The surface this nanobody covers is a stretch of beta strands and a neighbouring helix on the transcriptional activator HlyU, from a Candidatus Competibacteraceae bacterium. Nothing here rests on a binding measurement: every structure and outcome is computed.

Target sequence: MAIGSLFKKFLGAGASTPPAAETVDYNGYQIQPQPKQQGGQFVTAGIIRKTIGEQLKEQTFIRADTHTSFDDACAHSVRKAQQIIDEQGDRLFEH

Starting nanobody: QVQLVESGGGLVQAGGSLTLSCVASGRTSSLEVMGWFRQAPGKEREFVAAIILSIGYKNYADSVKGRFTISRDDAKNTVYLQMNSLKPEETAVYYCAAGEDPVFPARPSAYQYWGQGTQVTVSS

Modelled complex:
């Protein structure tokens, strides 16, 4: 990958992490959509972050949903993260 | 209800390999995720690997990536953990776990069903 930000979307091709999308701020949380590429599909996934006290808290989530478009997978990942935040609040960082 | 039975544990030399198996039986149609956890003496149970059953997506703890592989046989409700290049610090009881919600596959609380565990001992 030698060229620009457009080609960053192809880094990490495989069963792991494709390129991440921009972070979305929501109710004091930061949502980083991070769909996982699996074959010709993208699995809905991402990371929810929040600084609580002086600690950055971070939780990865995944759904058993797939999309053929990276942009659709990112949008769905943000919507799912917002649902998790709405339902659980800071409890989403508990084990 | 679901029952999980692990097998394949044992004694192996450092650098060696083992394959663990976990057979699920009972009301397995509601399962969405299966995984492996391990617990060394005096330590908390820790995540090793999981697979989301409907899509086959595999998730690994960082400490085992590239050495361990989770896989499944849909026809037999069985998941496997292939463990290569084993280290003495990986001596632990290995547990199979199964759950109905795949959202947080590295969390023990995501899993409703647990096997009895199988001992893996890695000698120097």
């Amino acid at each position: 990958m030698a060229i620009g930000s457009l080609f960053k979307k192809f880094l990490g091709a495989g069963a792991s992490t494709p390129p991440a999308a921009e972070t979305v701020d929501y109710n004091g949380y930061q949502i980083q959509p991070q769909p996982k590429q699996q074959g010709g599909q993208f699995v809905t996934a991402g990371i929810i972050r929040k600084t609580i006290g002086e600690q950055l808290k971070e939780q990865t989530f995944i759904r058993a949903d797939t999309h053929t478009s990276f942009d659709d997978a990112c949008a769905h990942s943000v919507r799912k993260a917002q649902q998790i935040i709405d339902e659980q609040g800071d409890r989403l960082f508990e084990h | 209800q679901v029952q999980l039975v692990e097998s394949g544990g044992g004694l192996v030399q450092a650098g060696g390999s083992l394959t663990l198996s976990c057979v699920a039986s009972g009301r397995t149609s509601s399962l969405e995720v299966m995984g492996w956890f391990r617990q060394a003496p005096g330590k908390e149970r820790e995540f090793v690997a999981a697979i989301i059953l409907s899509i086959g997506y595999k998730n690994y703890a960082d400490s085992v990536k590239g050495r361990f592989t989770i896989s499944r046989d849909d026809a037999k409700n069985t998941v496997y953990l292939q463990m290569n290049s084993l280290k003495p610090e990986e001596t632990a009881v290995y547990y199979c776990a199964a759950g109905e919600d795949p959202v947080f596959p590295a969390r023990p609380s995501a899993y409703q069903y647990w096997g009895q565990g199988t001992q893996v001992t890695v000698s120097s």

Numbering runs sequentially along each chain, not by an antibody scheme, and substitutions are always in the binder. Initially, the binder makes contact through Ile52, Ile55 and Tyr57 in its CDR2 loop, and Val103, Phe104, Pro105 and Arg107 in CDR3.

Problem: How does a design with I52F, F104Y and S109G fare against the starting nanobody?

Solution: It is predicted to fare better and becomes the current lead. Phe52 keeps the contact with target Ile62 and adds Ala64. Tyr104 still rests on target Gln59 and Phe61, trades Ile84 for His95, and hydrogen-bonds to Gln88. Gly109 gives up only a glancing contact. Broader packing and the new hydroxyl may both help, though their effects cannot be separated.

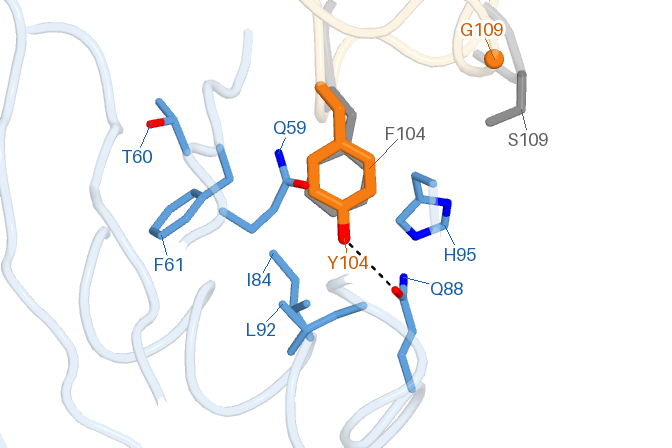
F104Y and S109G near target Gln59, Phe61, Gln88 and His95, with old side chains gray, new ones orange and target residues blue. The close-ups each come from a single predicted structure, whose polar contacts are dashed; the text goes by what most predictions agree on, which may be fewer bonds.

Problem: What happens to affinity with G56H, D101L and Y104L?

Solution: Predicted affinity falls sharply, and no reliable binding pose emerges. Binder Gly56 and Asp101 only brushed the target, so the likelier cause is Leu104, which lacks tyrosine's ring and cannot make its hydrogen bond to target Gln88.

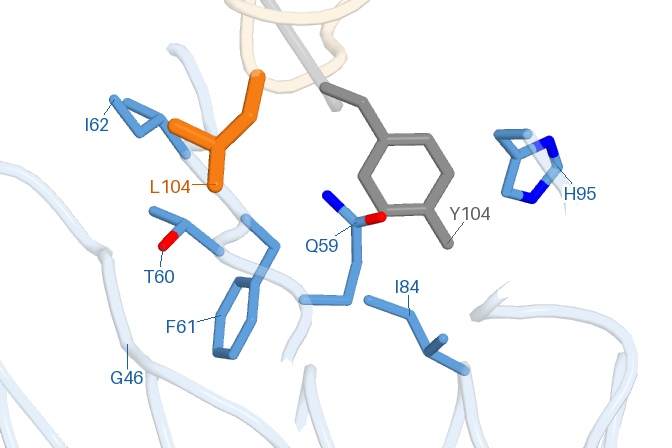
Y104L overlaid on the lead's pose, near target Gln59, Phe61 and His95.

Problem: Do I55T and Y104K bring stronger binding?

Solution: No, modelled binding weakens greatly, leaving the pose uncertain. Ile55 had packed against target Val43, Ala64 and Thr66, and threonine offers less nonpolar surface. Lys104 puts a flexible, charged chain where a ring met target Phe61. Either could be costly.

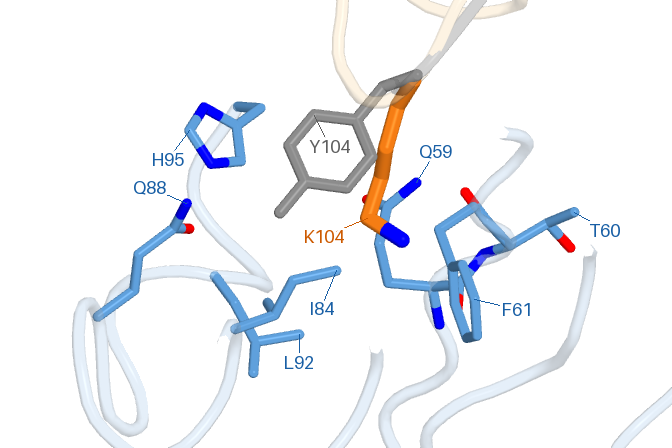
Y104K overlaid on the lead's pose, near target Gln59, Phe61 and Gln88.

Problem: Does the design with V103A and Y104H retain less affinity than the current lead?

Solution: Yes, far less is predicted, and the binder has no clear placement. Val103 lay against target Phe61 and Arg63, which alanine may be too short to cover. Histidine keeps a ring at binder position 104, but a smaller, more polar one.

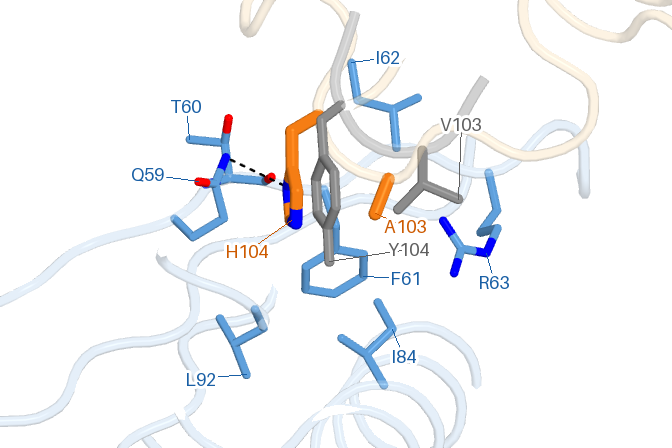
Y104H and V103A beside target Gln59, Phe61 and Arg63.

Problem: Would one expect E32L, F52M and Y57R to weaken binding?

Solution: Yes, much weaker binding is expected, with no dependable pose. Binder Glu32, in CDR1, touched target Ala64. Phe52 covered target Ile62 and Ala64, and Tyr57 spanned target Lys36, Gln38, Val43 and Ile62. Replacing both rings with flexible chains plausibly loosens this patch.

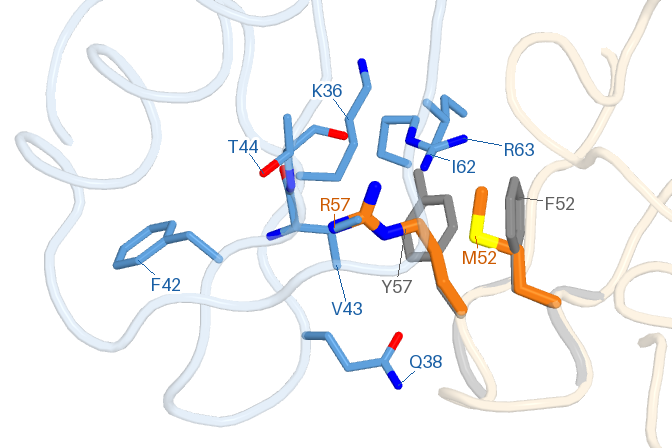
Y57R and F52M overlaid on the lead's pose, near target Lys36, Gln38 and Ile62.

Problem: How does the design with D101K, V103Y and P105I compare with the current lead?

Solution: It fares better in the prediction, and all three substitutions carry forward. Tyr103 preserves the backbone-to-backbone hydrogen bond with target Ile62 and the packing on Arg63, while exchanging Phe61 for Ile84 on the helix. Ile105 sits on target Ile62, as proline did.

Target Arg63 also gains a salt bridge from binder Glu32, a backbone hydrogen bond from Pro102, and packing from Phe52 and Lys101. This fuller enclosure may outweigh the cost of bringing two positive charges together.

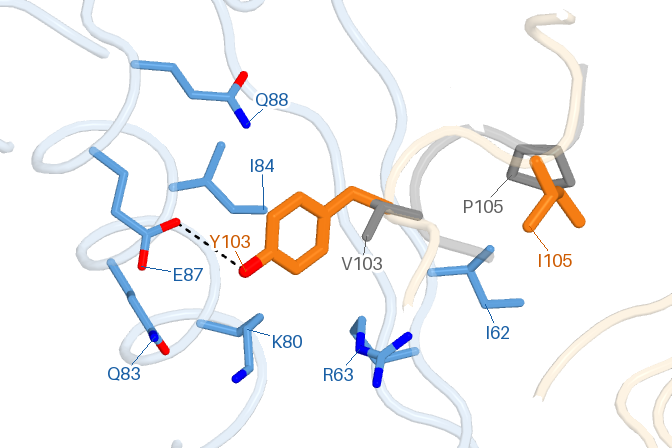
V103Y and P105I beside target Ile62, Arg63, Ile84 and Glu87.

Problem: What happens to affinity when R107S and P108A are introduced?

Solution: Computed affinity rises, making this the current lead. Ser107 still touches target His95 but loses arginine's hydrogen bonds to Gln59 and His95. Binder position 108 makes no lasting contact before or after. These contacts do not explain the gain.

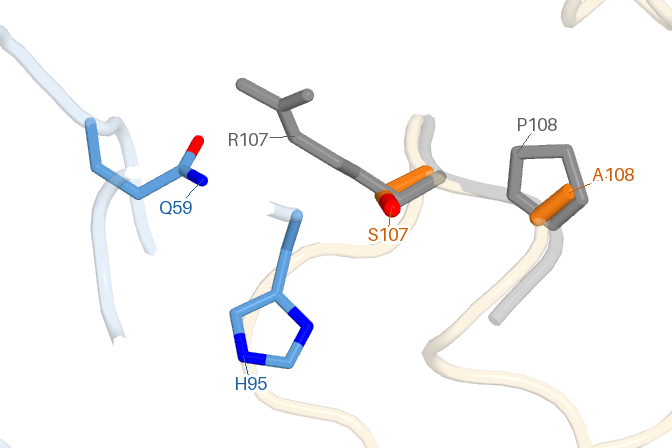
R107S and P108A with target Gln59 and His95.

Problem: Do E32Y, P102Q and Y104S strengthen binding?

Solution: No, predicted binding is far weaker, and the pose is unresolved. Tyr32 cannot form glutamate's salt bridge with target Arg63, and replacing Pro102 may loosen the backbone that bonded to the same arginine. Serine also removes the ring at binder position 104.

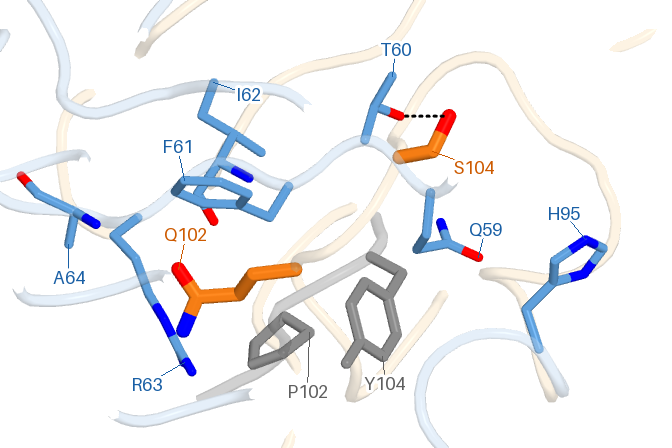
Y104S and P102Q beside target Gln59, Phe61 and Arg63.

Problem: Is less affinity retained with Y57H, Y103D and Y104F?

Solution: Yes, the design is predicted to retain less. His57 hydrogen-bonds to target Gln38 but leaves Lys36. Asp103 forms salt bridges with target Arg63 and Lys80, giving up the lead's hydrogen bond to Glu87. Phe104 loses the bond to target Gln88. The new charge pairs apparently do not repay these losses.

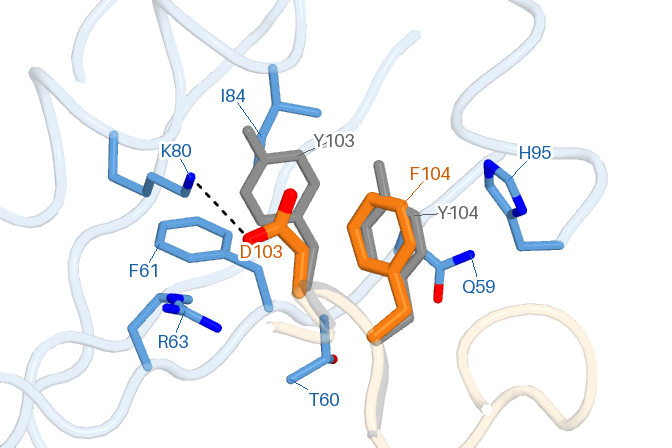
Y103D and Y104F beside target Phe61, Arg63, Lys80 and Ile84.

Problem: Should we anticipate weaker binding from Y103K and S107T?

Solution: Yes, far weaker binding is predicted, without a trustworthy pose. Lys103 replaces a ring that lay on target Arg63 and Ile84, and the arginine may repel it. Thr107 adds a methyl group where serine met target His95 and could also contribute.

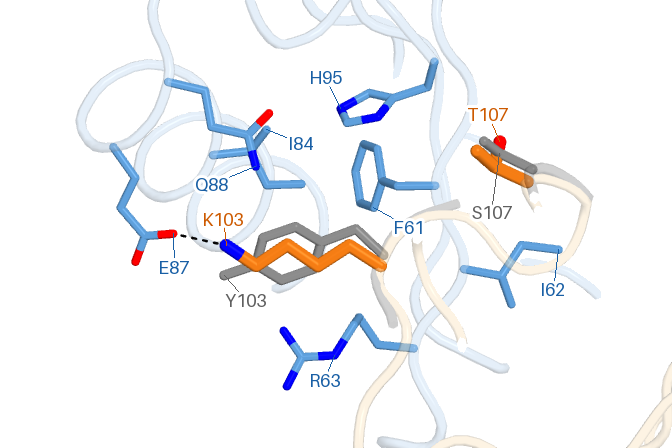
Y103K and S107T with target Arg63, Ile84, Glu87 and His95.

Problem: How does the design with G56E and K101L fare?

Solution: It is predicted to fare much worse. Leu101 removes a like charge beside target Arg63 but also most of the packing there. Glu56 gains a backbone hydrogen bond to target Gln38, while binder Ile55 and Tyr57 lose theirs. Glycine may allow a loop shape that larger residues disturb.

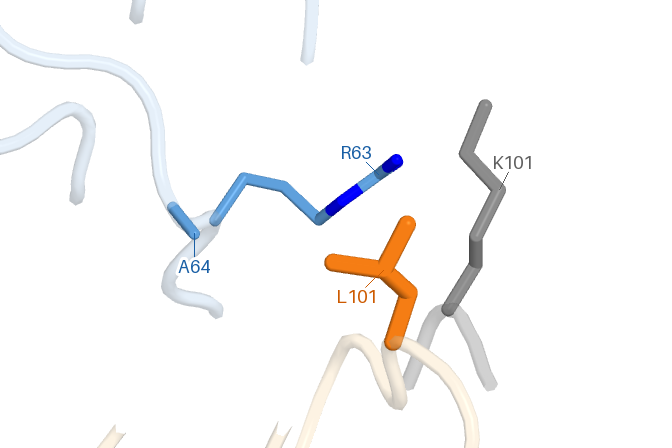
K101L beside target Arg63 and Ala64.

Problem: What do I55Y and S107T do to affinity?

Solution: Modelled affinity drops steeply. Tyr55 keeps isoleucine's packing partners and bonds to the backbone of target Arg63, but binder positions 55 and 57 lose their backbone bonds to target Gln38. Thr107 still meets target His95, so a disturbed CDR2 seems the likelier cause.

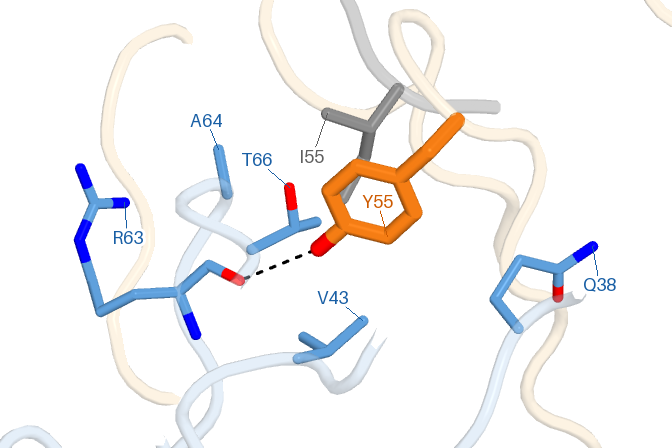
I55Y among target Gln38, Val43, Arg63, Ala64 and Thr66.

Problem: Does stronger binding result from G56F and Y104S?

Solution: No, computed binding weakens greatly. Ser104 only grazes target Gln59 and Thr60, losing tyrosine's packing and hydrogen bond, while Phe56 hardly reaches target Gln38. The effects appear to spread: binder Glu32 and Tyr103 lose their salt bridge and packing with target Arg63.

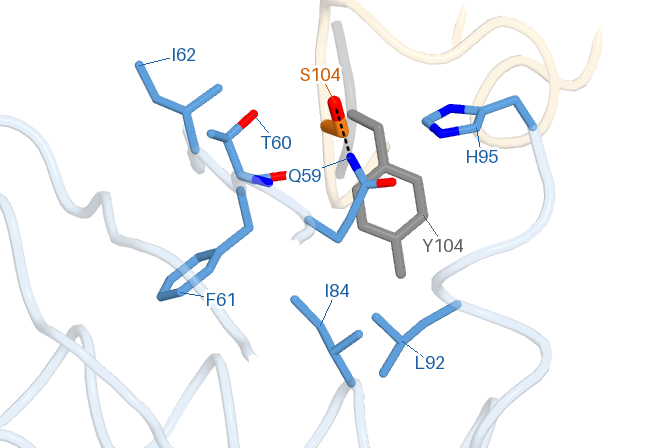
Y104S near target Gln59, Thr60 and Phe61.

Problem: Does the design with K101D, Y103L and Y104F hold less affinity than the current lead?

Solution: Yes, less is predicted. Asp101 forms a salt bridge with target Arg63, but binder Glu32 loses its own, so the bridge merely changes hands. Leu103 keeps its packing without the hydrogen bonds to target Ile62 and Glu87, and Phe104 drops the one to target Gln88. Those lost bonds may account for the decline.

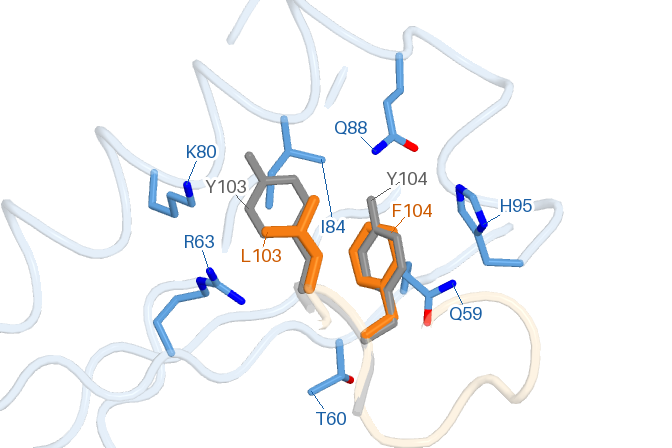
Y103L and Y104F beside target Arg63, Ile84 and Gln88.

Problem: Would a design with Y57R and Y104F be expected to bind less well?

Solution: Yes, weaker binding is expected. Arg57 hydrogen-bonds to target Gln38 and the backbone of Gln37, but binder Ile55 comes off target Val43 and Thr66. Phe104 reaches target Ile84 and Leu92 while losing Gln88, again suggesting that the hydroxyl is useful.

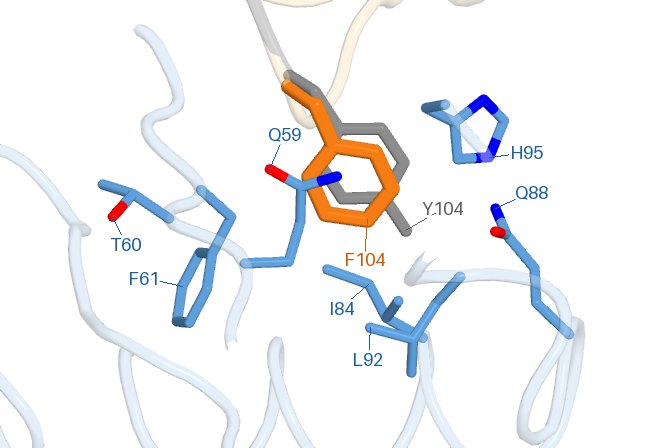
Y104F among target Phe61, Ile84, Gln88 and Leu92.

Problem: How does the combination of Y57T, Y104K and S107T fare?

Solution: Far worse in the prediction, with no settled pose. It removes both the ring lying on target Lys36 and Gln38 and the ring on target Gln59 and Phe61, probably undermining CDR2 and CDR3 together.

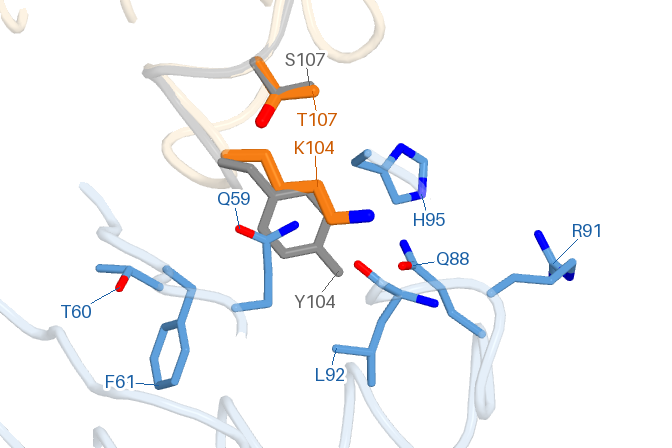
Y104K and S107T overlaid on the lead's pose, near target Phe61, Gln88 and His95.

Problem: How does affinity respond to I55L, Y103S and S107G?

Solution: Predicted affinity falls a long way, and the binder cannot be placed reliably. Ser103 is probably too short to span target Arg63, Ile84 and Glu87. Leu55 reshapes the side chain that fitted against target Val43, and Gly107 removes the one beside target His95.

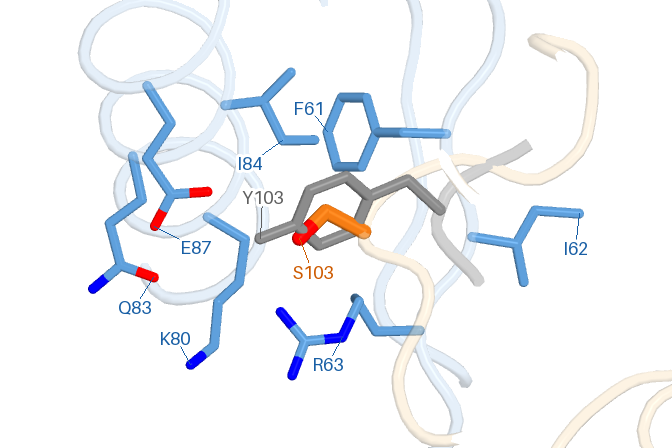
Y103S near target Arg63, Ile84 and Glu87.

Problem: Do I55Y and Y103F produce stronger binding than the current lead's?

Solution: No, modelled binding is much weaker. Tyr55 keeps target Thr66 but leaves Val43 and Ala64, and binder Tyr57 loses its backbone bond to target Gln38. Phe103 retains its packing and backbone bond but lacks the hydroxyl for target Glu87. Either substitution could be responsible.

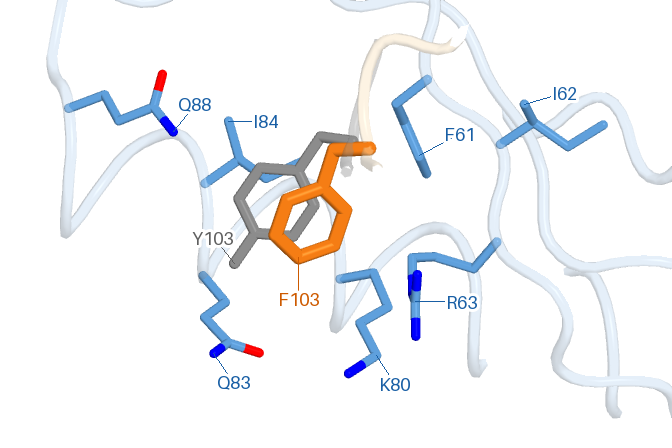
Y103F beside target Ile62, Arg63, Lys80 and Ile84.

The best design overall is the seventh, carrying I52F, D101K, V103Y, F104Y, P105I, R107S, P108A and S109G. It is predicted to bind far better than the starting nanobody, with a confidently modelled interface.

Final sequence: QVQLVESGGGLVQAGGSLTLSCVASGRTSSLEVMGWFRQAPGKEREFVAAIFLSIGYKNYADSVKGRFTISRDDAKNTVYLQMNSLKPEETAVYYCAAGEKPYYIASAGAYQYWGQGTQVTVSS

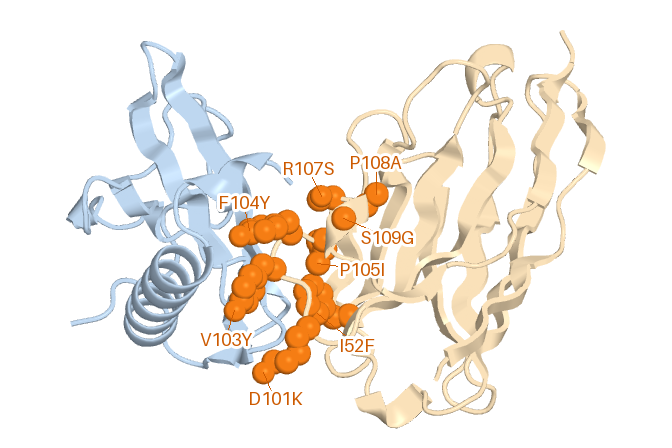
The final complex, with the target pale blue, the binder pale orange and side chains that differ from the start as orange spheres.

What does this target want from a binder? Substitutions always came in groups, so preferences at single positions are inferences. In CDR3, the predictions favor tyrosines at 103 and 104, each combining ring packing with a hydrogen bond to the target helix, at Glu87 and Gln88 respectively. They also favor pairing the backbone of binder position 103 with target Ile62, covering that residue with nonpolar side chains at binder positions 52 and 105, and meeting target Arg63 with binder Glu32. In CDR2, they favor rings at 52 and 57, a compact isoleucine at 55 and glycine at 56. A small serine suffices at binder position 107.

The predictions argue against small, aliphatic or charged replacements for the CDR3 tyrosines, and against a bulky tyrosine at 55. Even phenylalanine in place of either CDR3 tyrosine appears only in designs predicted to be weaker, as does threonine at 107. Nor do they reward new salt bridges that come at the expense of existing hydrogen bonds.